The target is a redoxin domain-containing protein from leotiomyceta, possibly just one domain of it. The site combines aromatic and aliphatic side chains on helices with loops that offer more aromatic rings, polar groups and an arginine.

Target sequence: MLATRRSAATAIIRASRRAALFHSTRPSFVKVGDGLPDLEVLTENSPGNKVNLAKELKEGKGLIIGSPGAFSPACSAAYVPGFANHPKLTGAGKVFVVSVNDAFVTGAWSKVIDPEQKSGIRFLGDANGEFTKALDLDFDASSIFGNHRSKRYVLVIEDGKVQKTFIEPDNTGLNGKNMRDKAPRIFAKGS

The binder is a 120-residue nanobody, numbered sequentially rather than by an antibody scheme.

Starting sequence: EVQLVESGGGLVQAGGSLRLSCAASGFLRGVLVRTWYRQAPGKEREWVAAIVSDGKTVYADSVKGRFTISRDNSKNTVYLQMNSLKPEDTAVYYCNVLIEVSAYAQPQYWGQGTQVTVSS

Backbone model:
């Protein structure tokens, strides 16, 4: 009977199409509707404590806040504190700050930004840049200093999917003006 | 090129005090944070205390109230005053500096460590 063979061939073709779509996940920037990278590469406080954001944010609301580097003056003075101190932060769900640093650096940074740990923000290290690169949000500095850094970005997540993106262009924040005040804008529409 | 050298470690009885120093040789520019870490045998390296370029200090919960980080910028030196020492504080203590040379790079430098042993 042709129906049985046709059904098996259809299943193989659909599985191949899913694999092809997954492999052709674009070199384009992360966009609205995307799922999160299903990677166990981010670390919290110690290199052995791995975190998978696709699992953490599978359900509910969340924010992912990307930083070019822990302890940078702009990120430490305005950008991250703008979120940590925002009165609507509790309505954002699970909130994560990610930078291309090791777990020790990000753990120490969290103590500087949130010394009483009242914000609920979790600071994660992307030591090898794998999570950041999977989102196509890395900033290529390898020709100068041998590593990649993260762009400044915010991803609004709901039920494992990107709902909004706020991505600073490649200007690196030398002027220091772009994302520092984004917390008010990100939260203003959610009243 | 920056080289960090720790000193001031040693053997001390529980309840005692030690003061560690971390001197930088070379020109120190673009400092973001100076940090003390420690590593006990068979354990992962752990964060202890940090002093940020603006002078703000932070401590791990296990040492808060007992340890004080400070600096003397004229000597490029960071200190860790350790009071009320416990056997659990026994470790090799490392200093670290994180600097920003550009928007593209934040190199770290580590000292070779100084042993602190707290006997009961």
């Amino acid at each position: 009977m042709l129906a049985t063979r046709r059904s098996a061939a259809t299943a193989i073709i659909r599985a191949s199409r899913r694999a092809a779509l997954f492999h052709s996940t674009r070199p384009s920037f992360v966009k609205v509707g995307d799922g999160l990278p299903d990677l166990e590469v981010l670390t919290e406080n110690s290199p052995g404590n791995k975190v998978n954001l696709a699992k953490e944010l599978k359900e509910g609301k969340g924010l992912i806040i990307g930083s070019p580097g822990a302890f940078s003056p702009a990120c430490s003075a305005a950008y991250v504190p703008g979120f940590a101190n925002h009165p609507k932060l509790t309505g954002a769900g699970k909130v994560f700050v990610v930078s291309v640093n090791d777990a020790f650096v990000t753990g120490a940074w969290s103590k500087v930004i949130d010394p009483e740990q009242k914000s609920g923000i979790r600071f994660l290290g992307d030591a090898n840049g794998e999570f950041t690169k999977a989102l196509d949000l890395d900033f290529d500095a390898s020709s100068i200093f041998g590593n990649h850094r993260s762009k400044r970005y915010v991803l609004v997540i709901e039920d494992g999917k990107v709902q909004k993106t706020f991505i600073e262009p490649d200007n690196t924040g030398l002027n220091g003006k772009n994302m520092r005040d984004k917390a008010p804008r990100i939260f203003a529409k959610g009243s | 090129e920056v080289q960090l050298v720790e000193s001031g470690g040693g053997l001390v009885q529980a309840g005692g005090s030690l003061r560690l120093s971390c001197a930088a040789s070379g020109f120190l520019r673009g400092v973001l944070v100076r940090t003390w870490y420690r590593q006990a045998p068979g354990k992962e390296r752990e964060w202890v205390a940090a002093i940020v370029s603006d002078g703000k200090t932070v401590y791990a919960d296990s040492v808060k109230g007992r340890f004080t980080i400070s600096r003397d910028n004229s000597k490029n030196t960071v200190y860790l005053q350790m009071n009320s020492l416990k056997p659990e504080d026994t470790a090799v203590y490392y200093c670290n500096v994180l600097i920003e040379v550009s928007a593209y790079a934040q190199p770290q430098y580590w000292g070779q460590g100084t042993q602190v042993t707290v006997s009961s």

All structures and binding outcomes here are computer predictions from a model of the interface, not measurements.

At the start, the nanobody's CDR1 lies against the target's F71 and P73, while CDR2 and the framework cover the helix carrying the target's F104, A108, K111 and V112. CDR3 reaches the surrounding loops. Each candidate is built on, and compared with, the running best.

The first candidate is V101F/Y104W in CDR3, where the valine rests on the target's F145 and the tyrosine on its F139 and A141. The pair is predicted to diminish binding. No reliable pose emerges; one or both larger rings may be too bulky for this patch.

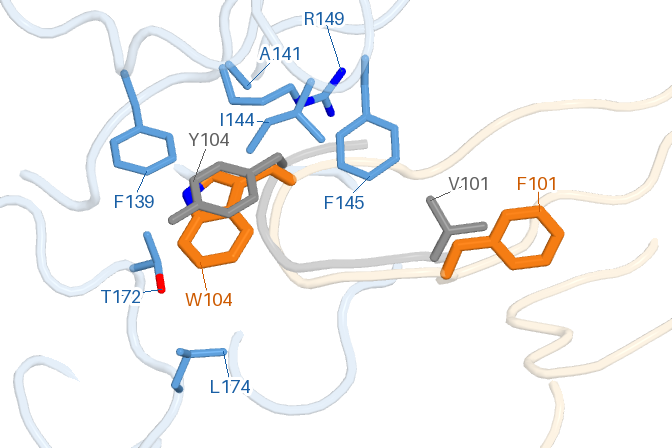
V101F/Y104W overlaid on the earlier pose near target F139, A141 and F145, with old side chains gray, new ones orange and target residues blue. Throughout, dashed lines are the polar contacts of just the one model drawn; the discussion ignores those that don't recur across predictions.

L32F/Q106W replaces a CDR1 leucine touching the target's F71 and P73, and a CDR3 glutamine that lies against the target's G69 and hydrogen-bonds to its A70 backbone and N101. This candidate is expected to be a much weaker binder. Its placement is uncertain, but tryptophan cannot reproduce an amide's hydrogen bonding, and either ring could crowd the site.

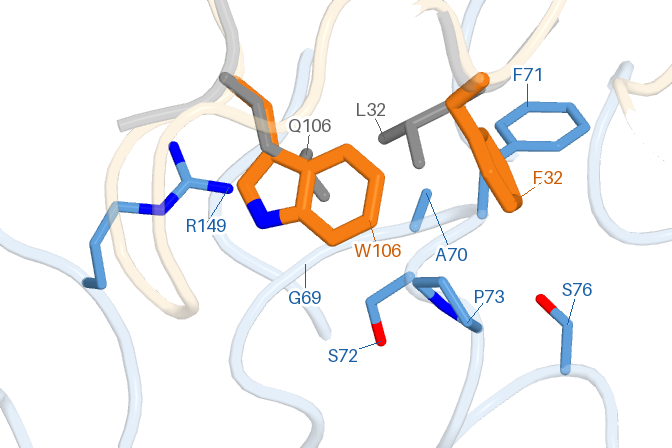
L32F/Q106W overlaid on the earlier pose near target G69, A70, F71 and P73.

P107A changes a CDR3 proline with no consistent target contact. It is predicted to boost binding greatly and becomes the running best. The alanine makes no consistent contact either, so the effect is presumably indirect: removing proline's backbone constraint may let the loop settle better.

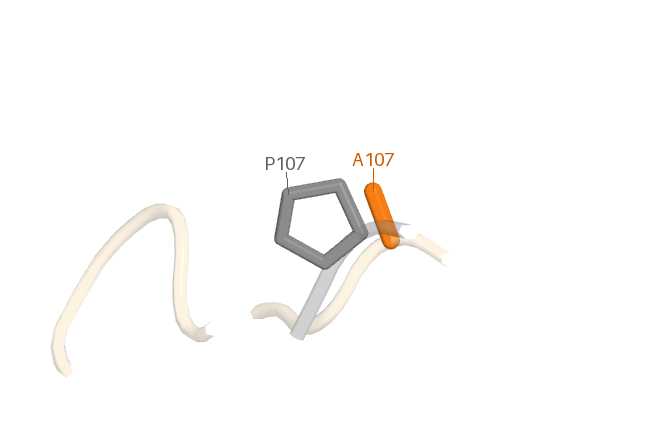
P107A, with no target residue near enough to draw.

V33W/E100W swaps a CDR1 valine on the target's F71 and a CDR3 glutamate that, in the running best, forms a salt bridge with the target's R149. Binding is predicted to be far weaker. The model cannot place this variant with confidence. Added bulk and lost charge are both plausible causes.

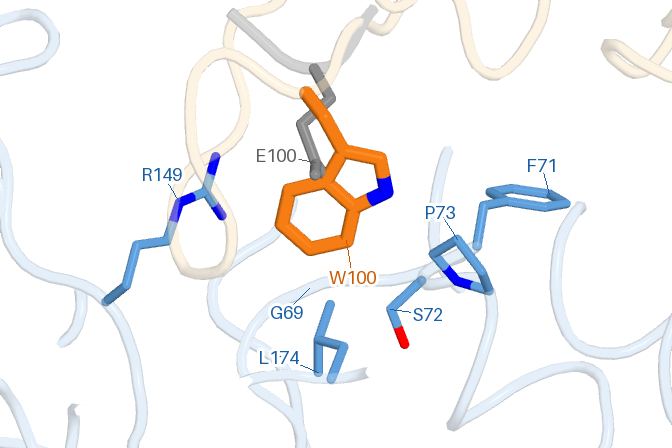
E100W near target F71, P73 and R149.

L98I alters a CDR3 leucine that touches the target's F71 and V105. The swap is expected to hurt. Isoleucine keeps only the contact with the target's V105. Elsewhere, the binder's E100 and A103 lose their bonds to the target's R149, and its Y104 leaves the target's A141. Branching closer to the backbone may cost reach and shift the loop.

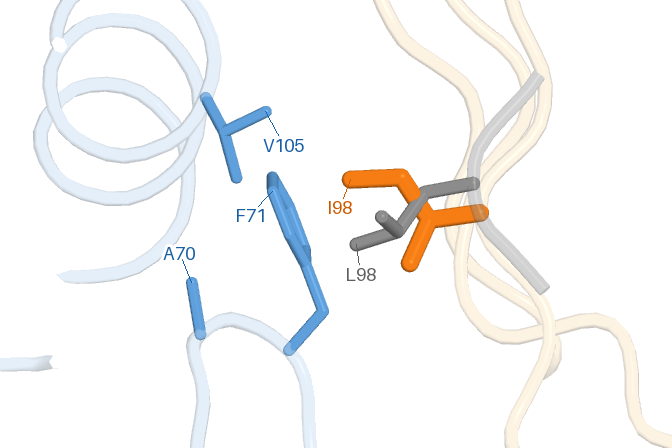
L98I beside target A70, F71 and V105.

E100Y changes only the glutamate paired with the target's R149. This candidate is predicted to bind much more weakly, and it has no dependable pose. Like tryptophan, tyrosine puts a neutral ring where a flexible acid meets an arginine, so charge, size or both probably matter.

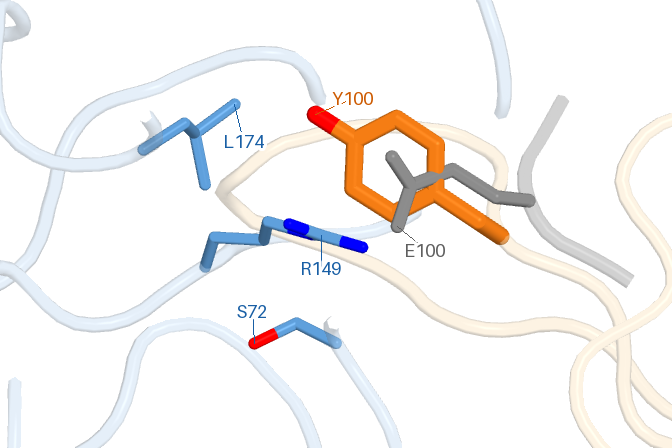
E100Y overlaid on the earlier pose near target S72, R149 and L174.

S53G/A105G combines a CDR2 serine with no regular contact and a CDR3 alanine resting on the target's F145. The pair is expected to help and is carried forward. The binder's G53 still has no regular contact, and its G105 only grazes the target's F145 and R149. The bonds from the binder's E100 and A103 to that arginine disappear, so contacts do not explain the gain. Glycine's backbone freedom might, at either position.

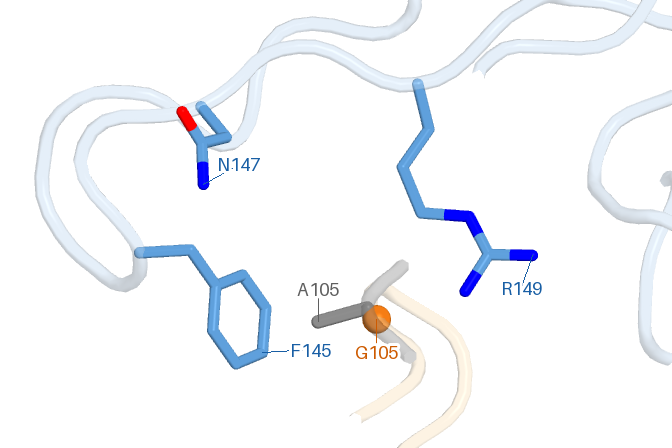
A105G near target F145, N147 and R149.

In Y104F/Q108T, the binder's tyrosine touches the target's F139, A141 and F145, with a backbone hydrogen bond to its R149. The glutamine hydrogen-bonds to the target's D102. This candidate is predicted to bind more tightly and takes over as the running best. The new phenylalanine keeps the target's F139 and A141, while the threonine just brushes its D102 and V105. The binder's E100 salt bridge and A103 backbone bond to the target's R149 return. Dropping the hydroxyl may suit this nonpolar patch, though the two swaps cannot be separated.

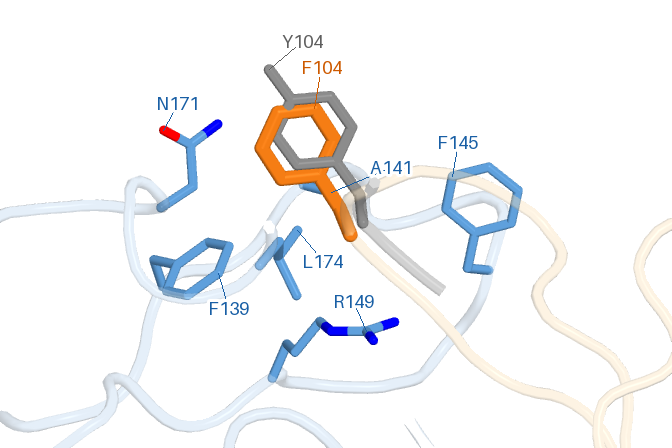
Y104F near target F139, A141, F145 and R149.

V101I/Q106N lengthens the valine on the target's F145 and shortens the glutamine, which contacts the target's G69, A70 and N101 and now also makes a backbone hydrogen bond to its N147. The pair is expected to hurt badly. Isoleucine finds no lasting contact, and asparagine keeps only the bond to the target's N101. The shorter amide probably cannot reach all its partners, although the isoleucine may contribute too.

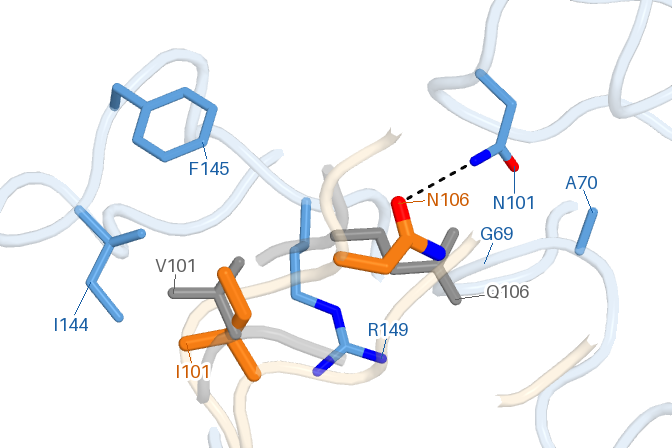
V101I/Q106N near target G69, A70, N101 and F145.

L32V trims the CDR1 leucine lying on the target's F71. It is predicted to diminish binding sharply. Valine still touches that ring, so the contacts alone give no explanation; it may fill the space less well.

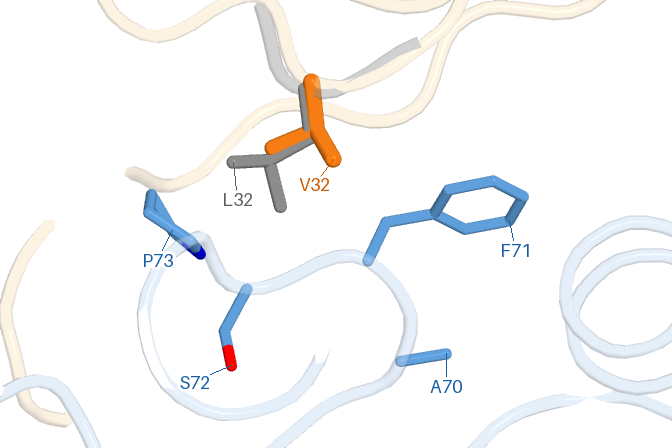
L32V beside target A70, F71 and P73.

L32W puts a large ring in place of the same leucine on the target's F71. This is expected to be a far weaker binder, and no trustworthy pose is found. Together with the valine result, it suggests a space matched to leucine's size and shape.

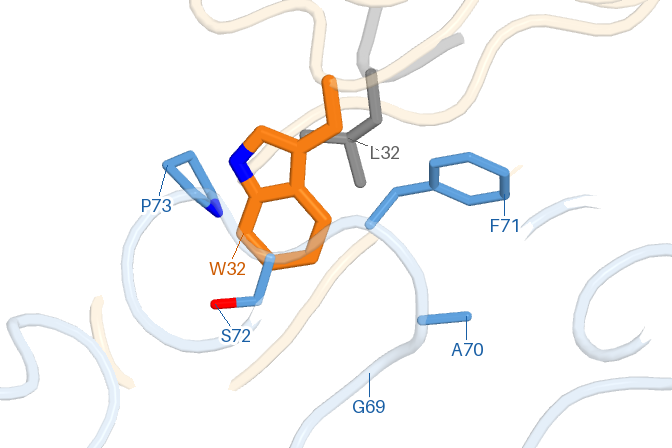
L32W beside target G69, F71 and P73.

G105K/T108H replaces a CDR3 glycine whose backbone now hydrogen-bonds to the target's R149, and the threonine skimming the target's D102 and V105. Predicted binding is essentially unchanged, so the running best stays. Lysine has no stable contact, while histidine hydrogen-bonds to the target's D102 and rests on its F104 and V105. The pose shifts: the binder's V33 and E44 gain contacts with the target's A108 and G48, respectively, while the binder's Y37, W47 and V58 each lose one along the helix. The gains and losses may cancel.

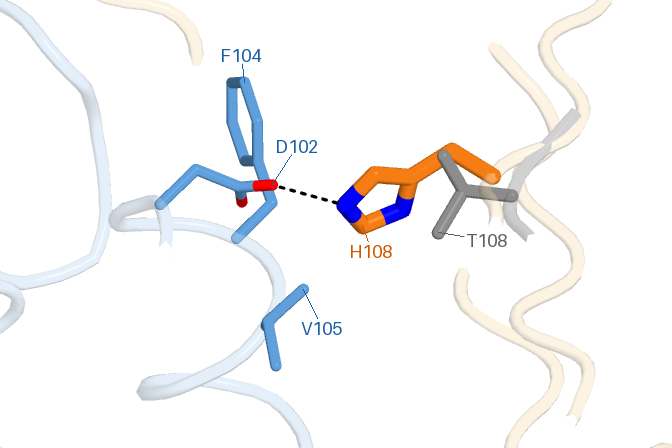
T108H near target D102, F104 and V105, with the old binder overlaid on the new pose.

L98I/Q106R changes the leucine spanning the target's F71 and V105 and the glutamine bonded to its A70, N101 and N147. Much weaker binding is predicted, with no settled pose. L98I was unfavorable alone on an earlier design, and arginine may add trouble by bringing a long, positive side chain near the target's R149.

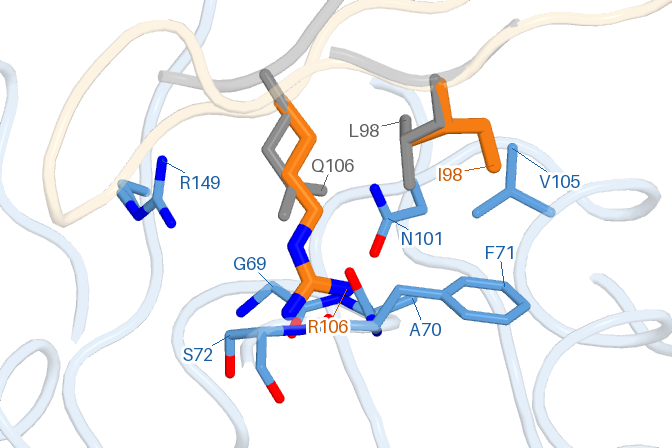
L98I/Q106R overlaid on the earlier pose near target F71, N101, V105 and R149.

V52I/A103V enlarges a CDR2 valine touching the target's V112 and a CDR3 alanine whose backbone bonds to the target's R149. The candidate is expected to be a weaker binder. Isoleucine contacts the target's F71 instead, and the new valine holds no steady contact. Either the altered packing or the lost hydrogen bond could be responsible.

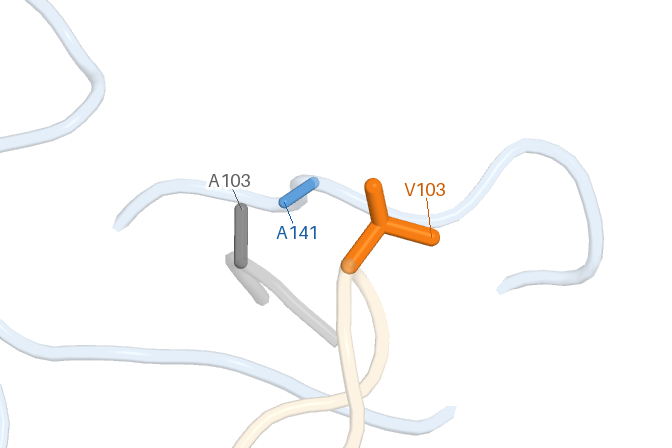
A103V near target A141, with the old binder overlaid on the new pose.

V33I adds one carbon to the CDR1 valine on the target's F71. It is predicted to bind far more weakly. Isoleucine keeps that contact, but the binder's A103 loses its bond to the target's R149, and the binder's F104 leaves the target's A141. Even a little extra bulk here may displace CDR3, which also fits the V33W result.

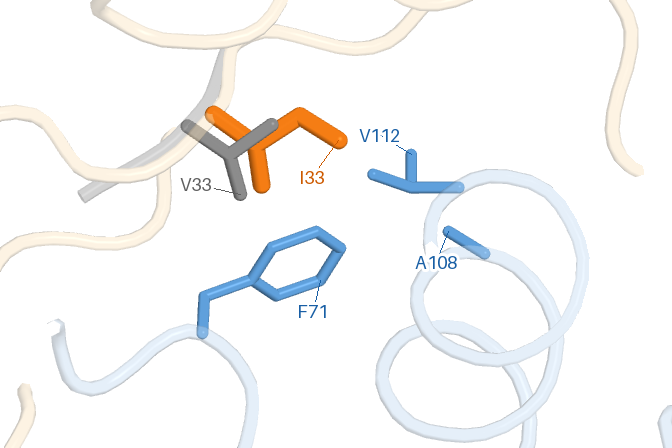
V33I near target F71, A108 and V112.

L98F/Q106E puts a ring in place of the leucine on the target's F71 and V105, and an acid in place of the amide bonded to the target's A70 and N101. The pair is expected to hurt severely, and its pose is unresolved. Glutamate has glutamine's length but lacks its side-chain hydrogen-bond donor, and phenylalanine may overfill the leucine's space.

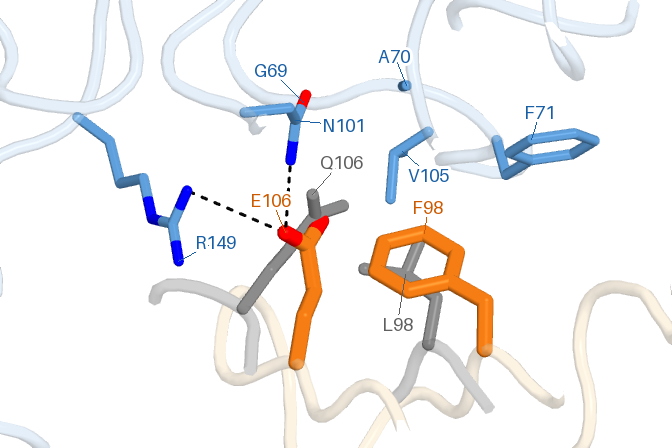
L98F/Q106E near target A70, F71, N101 and V105.

The overall best carries S53G/Y104F/A105G/P107A/Q108T. It is predicted to bind much more tightly than the start, with a confidently modelled interface.

Final sequence: EVQLVESGGGLVQAGGSLRLSCAASGFLRGVLVRTWYRQAPGKEREWVAAIVGDGKTVYADSVKGRFTISRDNSKNTVYLQMNSLKPEDTAVYYCNVLIEVSAFGQATYWGQGTQVTVSS

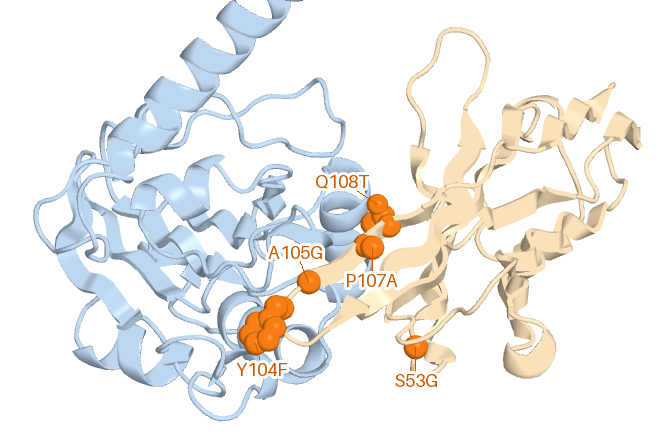
The final complex, with the target pale blue, the binder pale orange and side chains that differ from the start as orange spheres.

Against this target, the predictions favor closely fitted aliphatic side chains around its F71: leucine at binder positions 32 and 98, and valine at 33. Even conservative swaps there weaken predicted binding. The binder's Y37, R45, W47, V52, V58 and W110 cover the target's helix from F104 to V112, though only V52 is varied among them.

In CDR3, the predictions favor glutamate at 100 facing the target's R149, with A103 and G105 offering that arginine backbone hydrogen bonds. They also favor valine at 101 on the target's F145, phenylalanine at 104 on its F139 and A141, and glutamine at 106 reaching its A70 and N101. Apart from the glutamate, these preferences rest on paired swaps and are less certain.

The things to avoid are proline at binder position 107, extra bulk against the target's F71, and aromatic rings replacing the binder's E100. Every predicted gain comes from a candidate that makes side chains smaller, which suggests that this site rewards a well-seated CDR3 more than added bulk.